Nanobody binding to an alphaproteobacterial acyl carrier protein

This site on an acyl carrier protein from Alphaproteobacteria posed a problem of mixed chemistry. Its helices exposed isoleucine, valine and methionine side chains among aspartates and glutamates, so a binder had to cover a greasy surface while accommodating the negative charges around it. All structures and outcomes described here were predicted by computation, and none was measured.

Target sequence: MSCNCIIEFNAAAYIRDRLCATVKHCLGIRVSEVKLGHRLIEDLHCDSIDHVEIAMAIEDRFGIAITDDEAARCSTVADYADLIGDKLKAAFPAAGGAQCAAS

Starting nanobody (VHH): QVQLVESGGGLVQTGDSLRLSCAASGRTFGIRIMGWFRQAPGKERELVAAILVSSGSTYYADFAKGRFTISRDNAKNMLYLRMSSLKPEDTAVYYCAAKQLVRVGGGTRTVSYWGQGTQVTVSS

Here is the predicted structure of the unmutated complex.
Amino acid sequence: MSCNCIIEFNAAAYIRDRLCATVKHCLGIRVSEVKLGHRLIEDLHCDSIDHVEIAMAIEDRFGIAITDDEAARCSTVADYADLIGDKLKAAFPAAGGAQCAAS
Amino acid sequence: QVQLVESGGGLVQTGDSLRLSCAASGRTFGIRIMGWFRQAPGKERELVAAILVSSGSTYYADFAKGRFTISRDNAKNMLYLRMSSLKPEDTAVYYCAAKQLVRVGGGTRTVSYWGQGTQVTVSS
Repeated sequence: MSCNCIIEFNAAAYIRDRLCATVKHCLGIRVSEVKLGHRLIEDLHCDSIDHVEIAMAIEDRFGIAITDDEAARCSTVADYADLIGDKLKAAFPAAGGAQCAAS
Repeated sequence: QVQLVESGGGLVQTGDSLRLSCAASGRTFGIRIMGWFRQAPGKERELVAAILVSSGSTYYADFAKGRFTISRDNAKNMLYLRMSSLKPEDTAVYYCAAKQLVRVGGGTRTVSYWGQGTQVTVSS
């Protein structure tokens, strides 16, 4: 059984659900729901401090570090989902001692 | 219901240090995050640094890492930005900002507050 394959297969739905809940928590009743396709400024009406809080909340929720440049390139919730996926993949590389022997 | 007043700006030379202060007054309960933003002439306002009130976790813009330090004094309701190794590119109006959770009806909303800013000018 390959631990990496199982993690990668389930990651997209896991990331989507947790990310949307995190953004919803930061914005509260200002929004009724958060979807991957929502644009942070145009659809969710985030101001500069909302975006900073969202970035920090994502760091905390997923245990990742997000640089200012990375955050600035995220225009939609989906952009953050992609960034999180990339960061988690880098945190659990298949190289060396991390690979399950029975893939 | 929260007022933010910045101070400590001024004219300094390249390489100098400067500490900005932001006094928060009024009904300050429920502030979740405080931060510093800056705006140079002809440019958009940009993040400098932020701090989460509950955890003390900090976040810095790339240009600020290693040179600037954000901190908060809970007892005095003060936010600070210590800036070192200042460069002409750091010339801007610096704004204090806060976001507060406010209970309304049966729900919770957020309100953002901004100070009027303090000018920092770094000469060559």

Residues are numbered sequentially along each chain, not by an antibody scheme. Each trial was made from, and compared with, the best design up to that point, called the parent sequence.

1. The modeled complex suggested that Leu52 to Pro, in the binder's CDR2, greatly loosened binding to the target. Leu52 had rested against target Met56, and the proline variant could not be placed reliably. Proline has a shorter reach and no backbone NH, so it may have both uncovered the methionine and distorted CDR2.

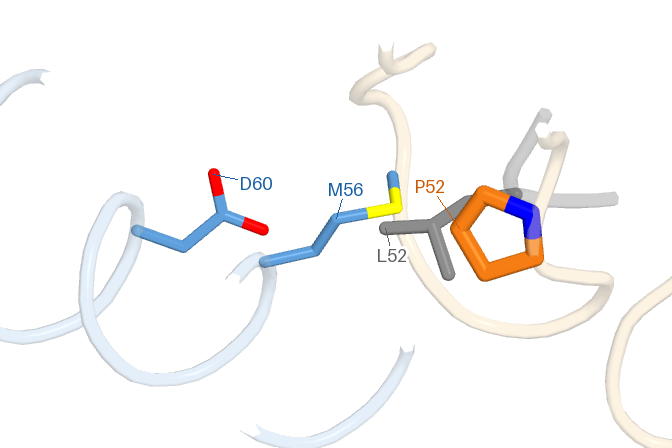
Leu52 to Pro near target Met56 and Asp60, with the old side chain in gray, the new one in orange and target residues in blue. The close-ups each come from a single predicted structure, whose polar contacts are dashed; some don't hold up in repeat predictions, and the text doesn't count them.

2. In simulations of the complex, the Tyr59 to Phe variant, also in CDR2, was predicted to bind far more favorably than the parent sequence. Tyr59 had lain against target Met56 and Glu59 and hydrogen-bonded to the backbone of Ile66 and Thr67. Phe59 gave up those bonds but added contact with target Val52, Ala55 and Asp68, so removing the hydroxyl probably let the ring settle more fully onto the helix. Elsewhere, binder Ala50 replaced Phe37 against target Val52, and binder Thr108 formed a backbone-to-backbone hydrogen bond with target Ile29. The edit was carried forward.

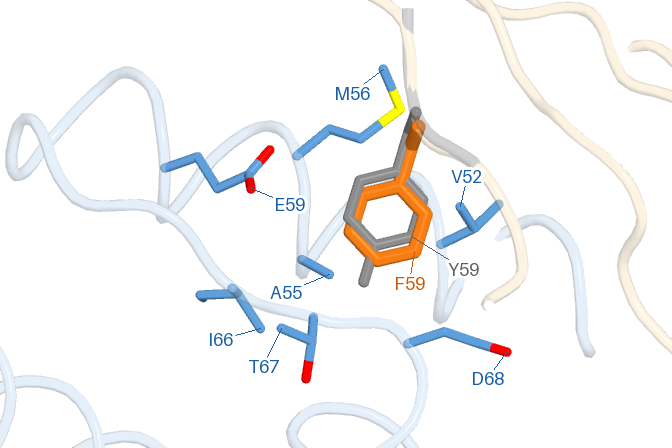
Tyr59 to Phe with target Val52, Ala55, Met56, Glu59, Ile66, Thr67 and Asp68.

3. The predicted affinity for Lys99 to Asp, in CDR3, was severely compromised. Lys99 had formed salt bridges with target Asp50 and Glu53, hydrogen-bonded to the backbone of Cys26 and leaned on Ile49, although it lay near the target's positive Arg30. No dependable binding geometry emerged for the variant. A carboxylate here would be expected to repel the acids that lysine had paired with.

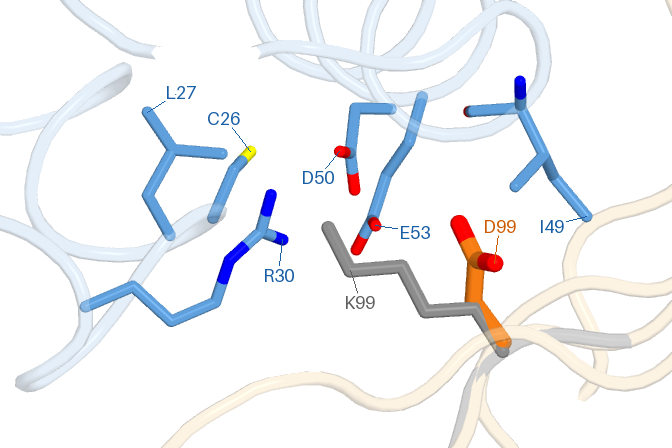
Lys99 to Asp, laid onto the parent pose, with target Cys26, Arg30, Ile49, Asp50 and Glu53.

4. With Lys99 to Tyr, computed affinity was greatly diminished versus the parent sequence. The variant's position on the target was uncertain. A neutral, bulky ring could not replace the salt bridges to target Asp50 and Glu53, and it probably fitted poorly where the slender lysine had been.

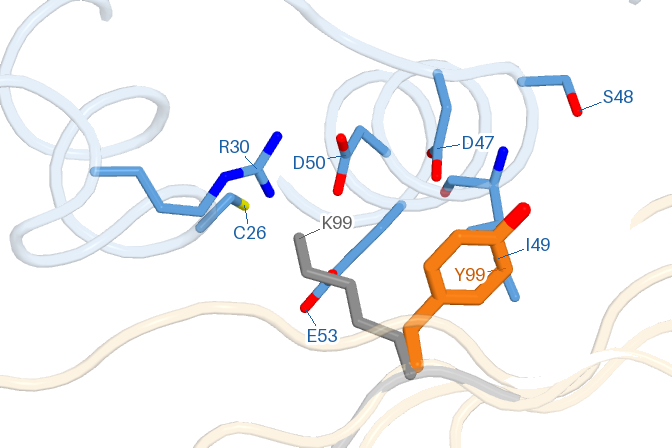
Lys99 to Tyr, laid onto the parent pose, with target Cys26, Ile49, Asp50 and Glu53.

5. The modeled complex suggested that Phe59 to Tyr, together with Thr110 to Lys in CDR3, loosened binding considerably. Tyr59 regained its hydrogen bonds to the target backbone but left Val52, Ala55 and Asp68. Thr110 had hydrogen-bonded to target Arg30, whereas Lys110 found no lasting partner. Binder Ala50 also left target Val52, and binder Lys99 lost its packing against target Glu53. Trial 2 made the restored hydroxyl a likely contributor, but the effect of Lys110 was not isolated.

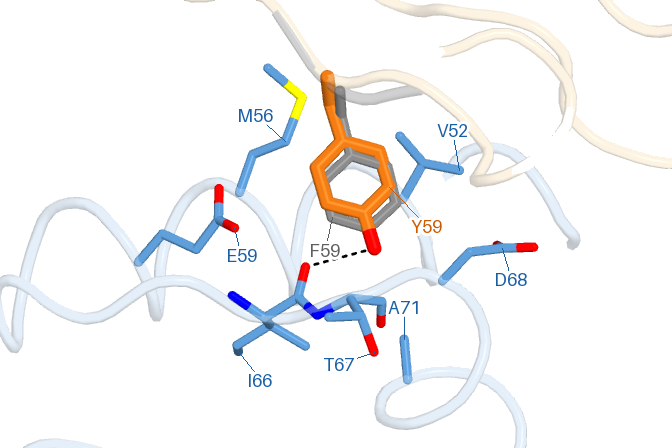
Phe59 to Tyr with target Val52, Met56, Glu59, Ile66, Thr67 and Asp68.

6. In simulations, the Ala97 to Tyr variant was predicted to bind far less favorably than the parent sequence. Ala97, at the base of CDR3, had only grazed target Ile49, and the variant gave no trustworthy complex. There was probably too little room for an aromatic ring at this position.

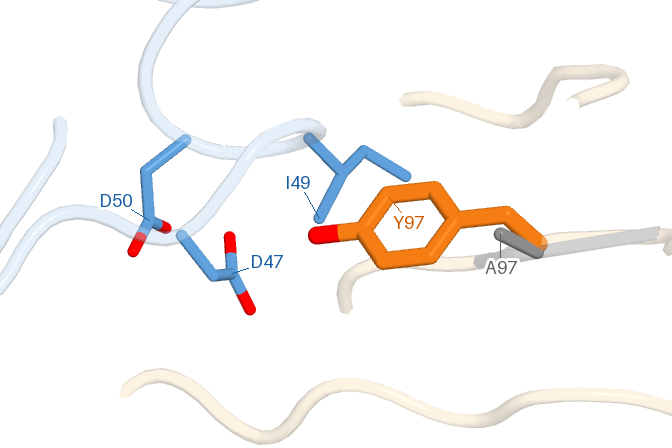
Ala97 to Tyr, laid onto the parent pose, with target Asp47, Ile49 and Asp50.

7. The predicted affinity for Ala98 to Val, the next position in CDR3, was compromised. Valine, like alanine, made only marginal contact with target Ile49. Meanwhile binder Ala50 and Phe59 lost contact with target Val52, and binder Thr108 lost its backbone bond to target Ile29. The branched side chain may have shifted the surrounding structure without adding useful surface.

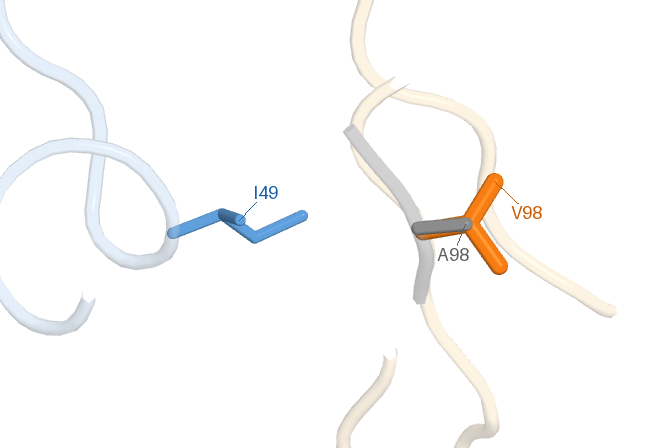
Ala98 to Val beside target Ile49.

8. With Ile33 to Lys, in CDR1, computed affinity fell far below that of the parent sequence. Ile33 had sat against target Ile49, Val52 and Glu53, and no reliable arrangement was found for the variant. Despite the nearby glutamate, the spot was largely nonpolar, and burying a charge there was probably costly.

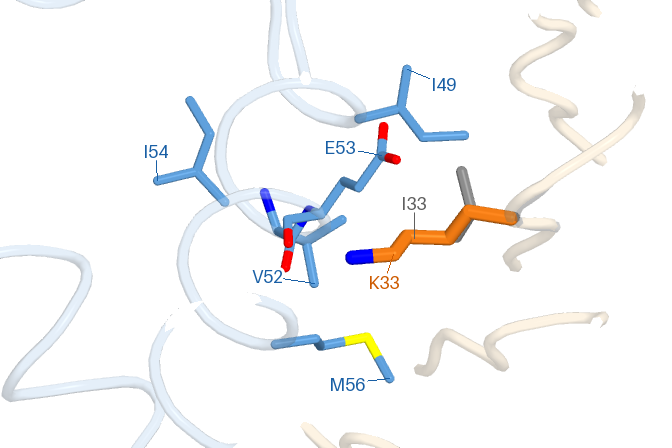
Ile33 to Lys, laid onto the parent pose, with target Ile49, Val52, Glu53 and Met56.

9. Modeling suggested that Lys99 to Arg greatly loosened binding. The positive charge that had paired with target Asp50 and Glu53 was preserved, yet the variant had no well-defined binding mode. Taken with the aspartate and tyrosine results, this implied that the site needed lysine's shape as well as its charge, perhaps because the broad guanidinium group could not fit where a compact amine did.

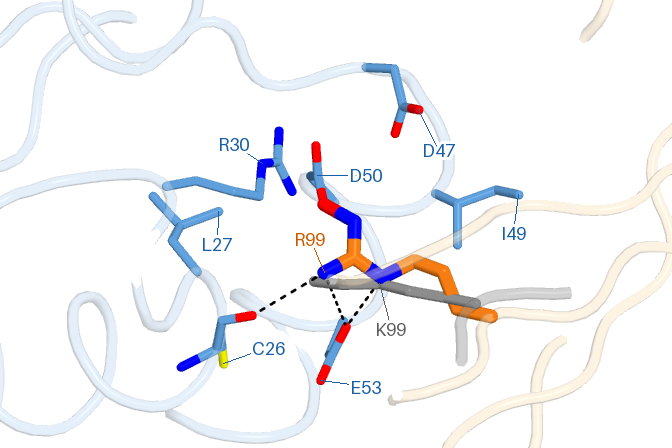
Lys99 to Arg with target Cys26, Arg30, Ile49, Asp50 and Glu53.

10. In simulations, the Ala98 to Ile variant was predicted to bind less favorably than the parent sequence. The larger side chain still only brushed target Ile49. Binder Lys99 gained packing against target Asp50, but binder Ala50 and Phe59 came away from target Val52, and Phe59 also left target Ala55. As with valine, bulk here seemed to unsettle the CDR2 contacts indirectly.

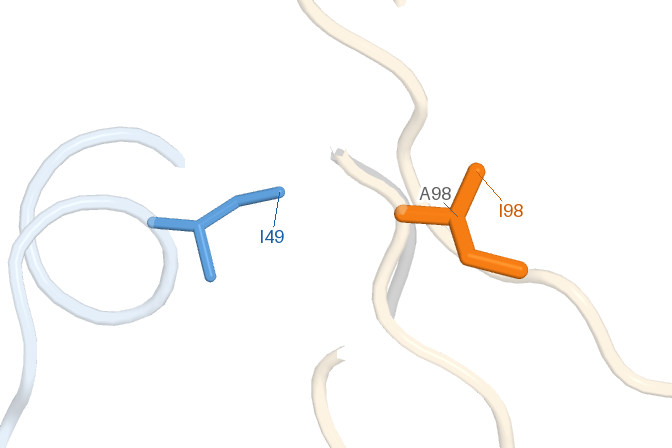
Ala98 to Ile beside target Ile49.

11. The predicted affinity for Arg109 to Lys, in CDR3, was essentially unaltered. Arg109 had lain against target Ile29, which the lysine scarcely reached. That contact apparently contributed little, and the parent sequence was left as it was.

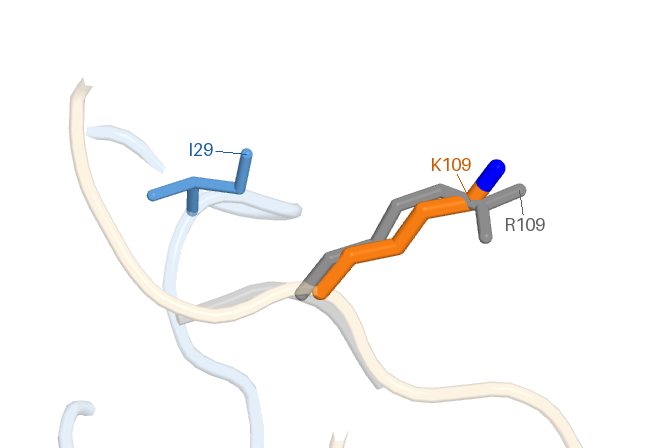
Arg109 to Lys beside target Ile29.

12. With Leu101 to Arg, in CDR3, computed affinity improved over the parent sequence. Leu101 had made no consistent contact with the target. Arg101 lay against target His25 and hydrogen-bonded to its backbone, so a longer side chain ending in hydrogen-bond donors probably supplied an anchor that leucine could not. The edit was carried forward alongside Phe59.

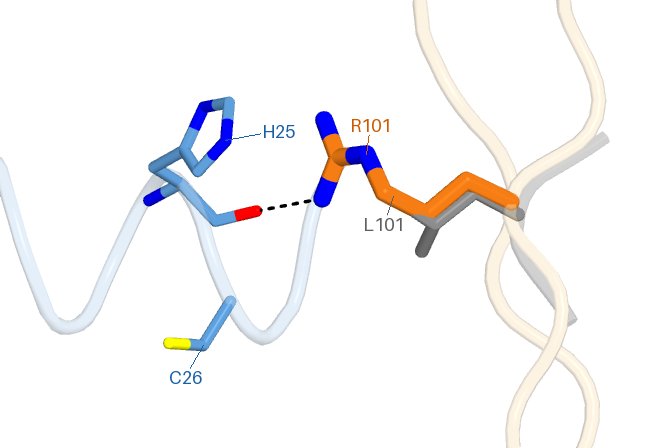
Leu101 to Arg with target His25 and Cys26.

13. The modeled complex suggested that Phe59 to Ser loosened binding sharply. In the parent sequence, the ring had spanned target Val52, Ala55, Met56, Glu59, Ile66 and Asp68, of which serine kept only Met56. Binder Phe37 again took the place of Ala50 against target Val52. With the tyrosine results, this pointed to a need for a large side chain without a polar tip.

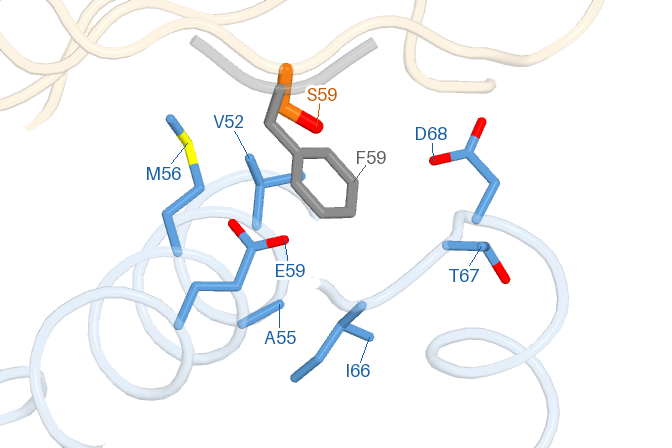
Phe59 to Ser with target Val52, Ala55, Met56, Glu59, Ile66 and Asp68.

14. In simulations, the Ser57 to Arg variant, in CDR2, was predicted to bind far less favorably than the parent sequence. Ser57 had lightly touched target Met56 and Asp60, and the variant could not be positioned with any certainty. Target Glu59 and Asp60 offered complementary charge, but arginine may simply have been too large for the space.

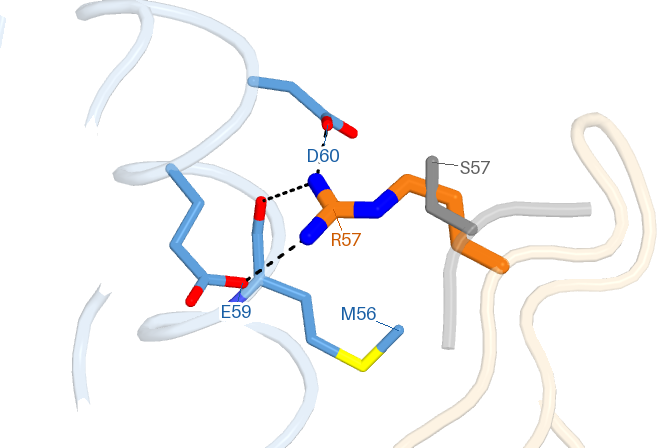
Ser57 to Arg with target Met56, Glu59 and Asp60.

15. The predicted affinity for Thr108 to Tyr combined with Ser112 to Lys, both in CDR3, was improved. Tyr108 kept the backbone bond to target Ile29, covered Gly28 and hydrogen-bonded to the backbone of His25. Ser112 had hydrogen-bonded to target Asp47, whereas Lys112 formed salt bridges with Asp47 and Asp50 and lay against Ile49, at the price of approaching target Arg30. Binder Ser57 gained a hydrogen bond to target Asp60, and binder Asp62 gained a backbone hydrogen bond with target Asp68, though their like charges drew close. Binder Ile33 left target Ile49, and binder Thr110 lost its bond to target Arg30. Neither edit could be credited alone, and both were carried forward.

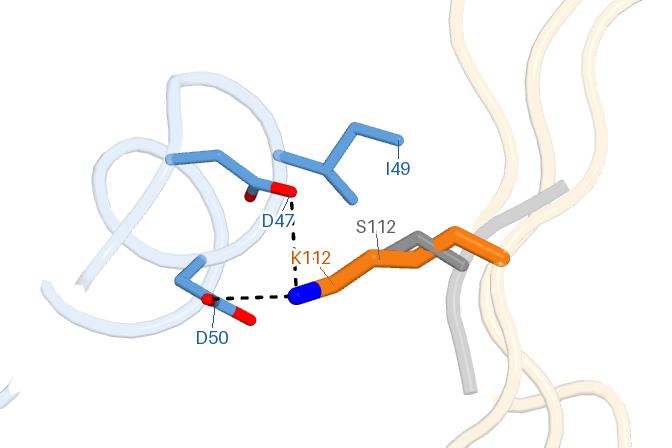
Ser112 to Lys with target Asp47, Ile49 and Asp50.

16. With Ala50 to Tyr in CDR2 and Lys112 to Asp, computed affinity was greatly diminished versus the parent sequence. Binder Ala50 had fitted against target Val52, and Lys112 had paired with target Asp47 and Asp50. The variant yielded no credible complex. Crowding by the tyrosine, repulsion of the new aspartate, or both could have been responsible.

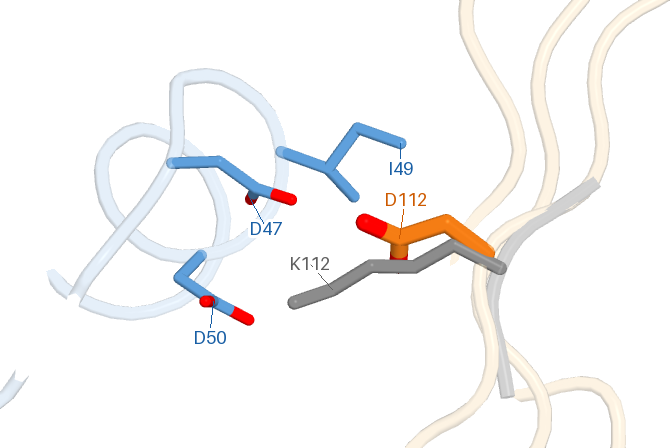
Lys112 to Asp, laid onto the parent pose, with target Asp47, Ile49 and Asp50.

17. The modeled complex suggested that Tyr108 to Ser greatly loosened binding. Serine retained the backbone bond to target Ile29 but lost the contacts with His25 and Gly28. Binder Ala97, Lys99 and Trp114 also drew away from target Ile49. The tyrosine side chain therefore appeared to matter in its own right, possibly by steadying CDR3 as a whole.

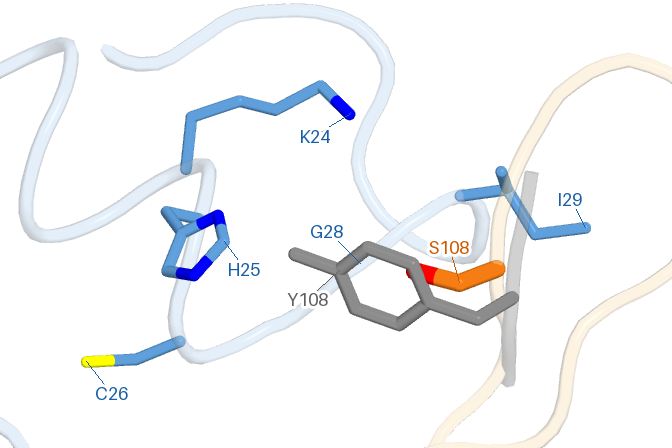
Tyr108 to Ser with target His25, Gly28 and Ile29.

18. In simulations, the Ala97 to Leu variant was predicted to bind far less favorably than the parent sequence. Both side chains rested on target Ile49. Binder Ile33 regained that residue, and binder Lys65 formed a salt bridge with target Asp68. However, binder Phe37, Ala50 and Phe59 lost contact with target Ser48, Val52 and Ala55, respectively. As with tyrosine, the extra volume probably interfered with close seating on the helix.

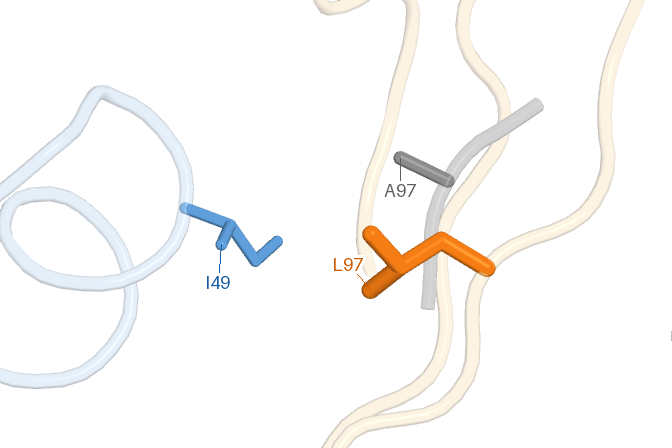
Ala97 to Leu beside target Ile49.

The best design overall came from trial 15 and carried Tyr59 to Phe, Leu101 to Arg, Thr108 to Tyr and Ser112 to Lys. It was predicted to bind far better than the starting nanobody, and its interface was modeled with confidence.

Final sequence: QVQLVESGGGLVQTGDSLRLSCAASGRTFGIRIMGWFRQAPGKERELVAAILVSSGSTFYADFAKGRFTISRDNAKNMLYLRMSSLKPEDTAVYYCAAKQRVRVGGGYRTVKYWGQGTQVTVSS

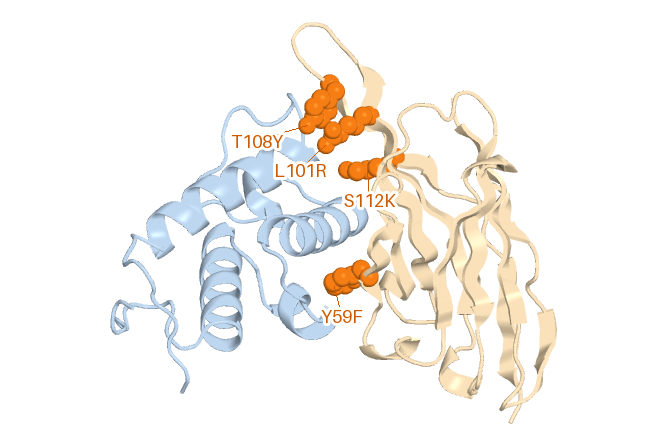
The whole final complex, with the target in pale blue, the binder in pale orange and the side chains that differ from the start as orange spheres.

The predictions favored a close, nonpolar fit over target Ile49, Val52, Ala55 and Met56. On the binder, that meant phenylalanine at position 59 rather than tyrosine or serine, supported by Ile33, Ala50 and Leu52 and by framework Phe37, Leu47 and Trp114. Beside this patch, they favored positive charge placed precisely against target Asp47, Asp50 and Glu53. Binder position 99 preferred lysine even to arginine, and lysine suited position 112, although it was never tested alone. Toward target His25 and the adjoining loop, they favored long side chains able to donate hydrogen bonds to the backbone, namely binder Arg101 and Tyr108, while position 109 accepted either arginine or lysine.

The predictions disfavored extra bulk at binder Ala97 and Ala98, proline at position 52, and acidic residues facing the target's acids. They also disfavored lysine at position 33 and arginine at position 57, so even on this acidic surface, positive charge appeared useful only where the side chain had both room and a polar partner.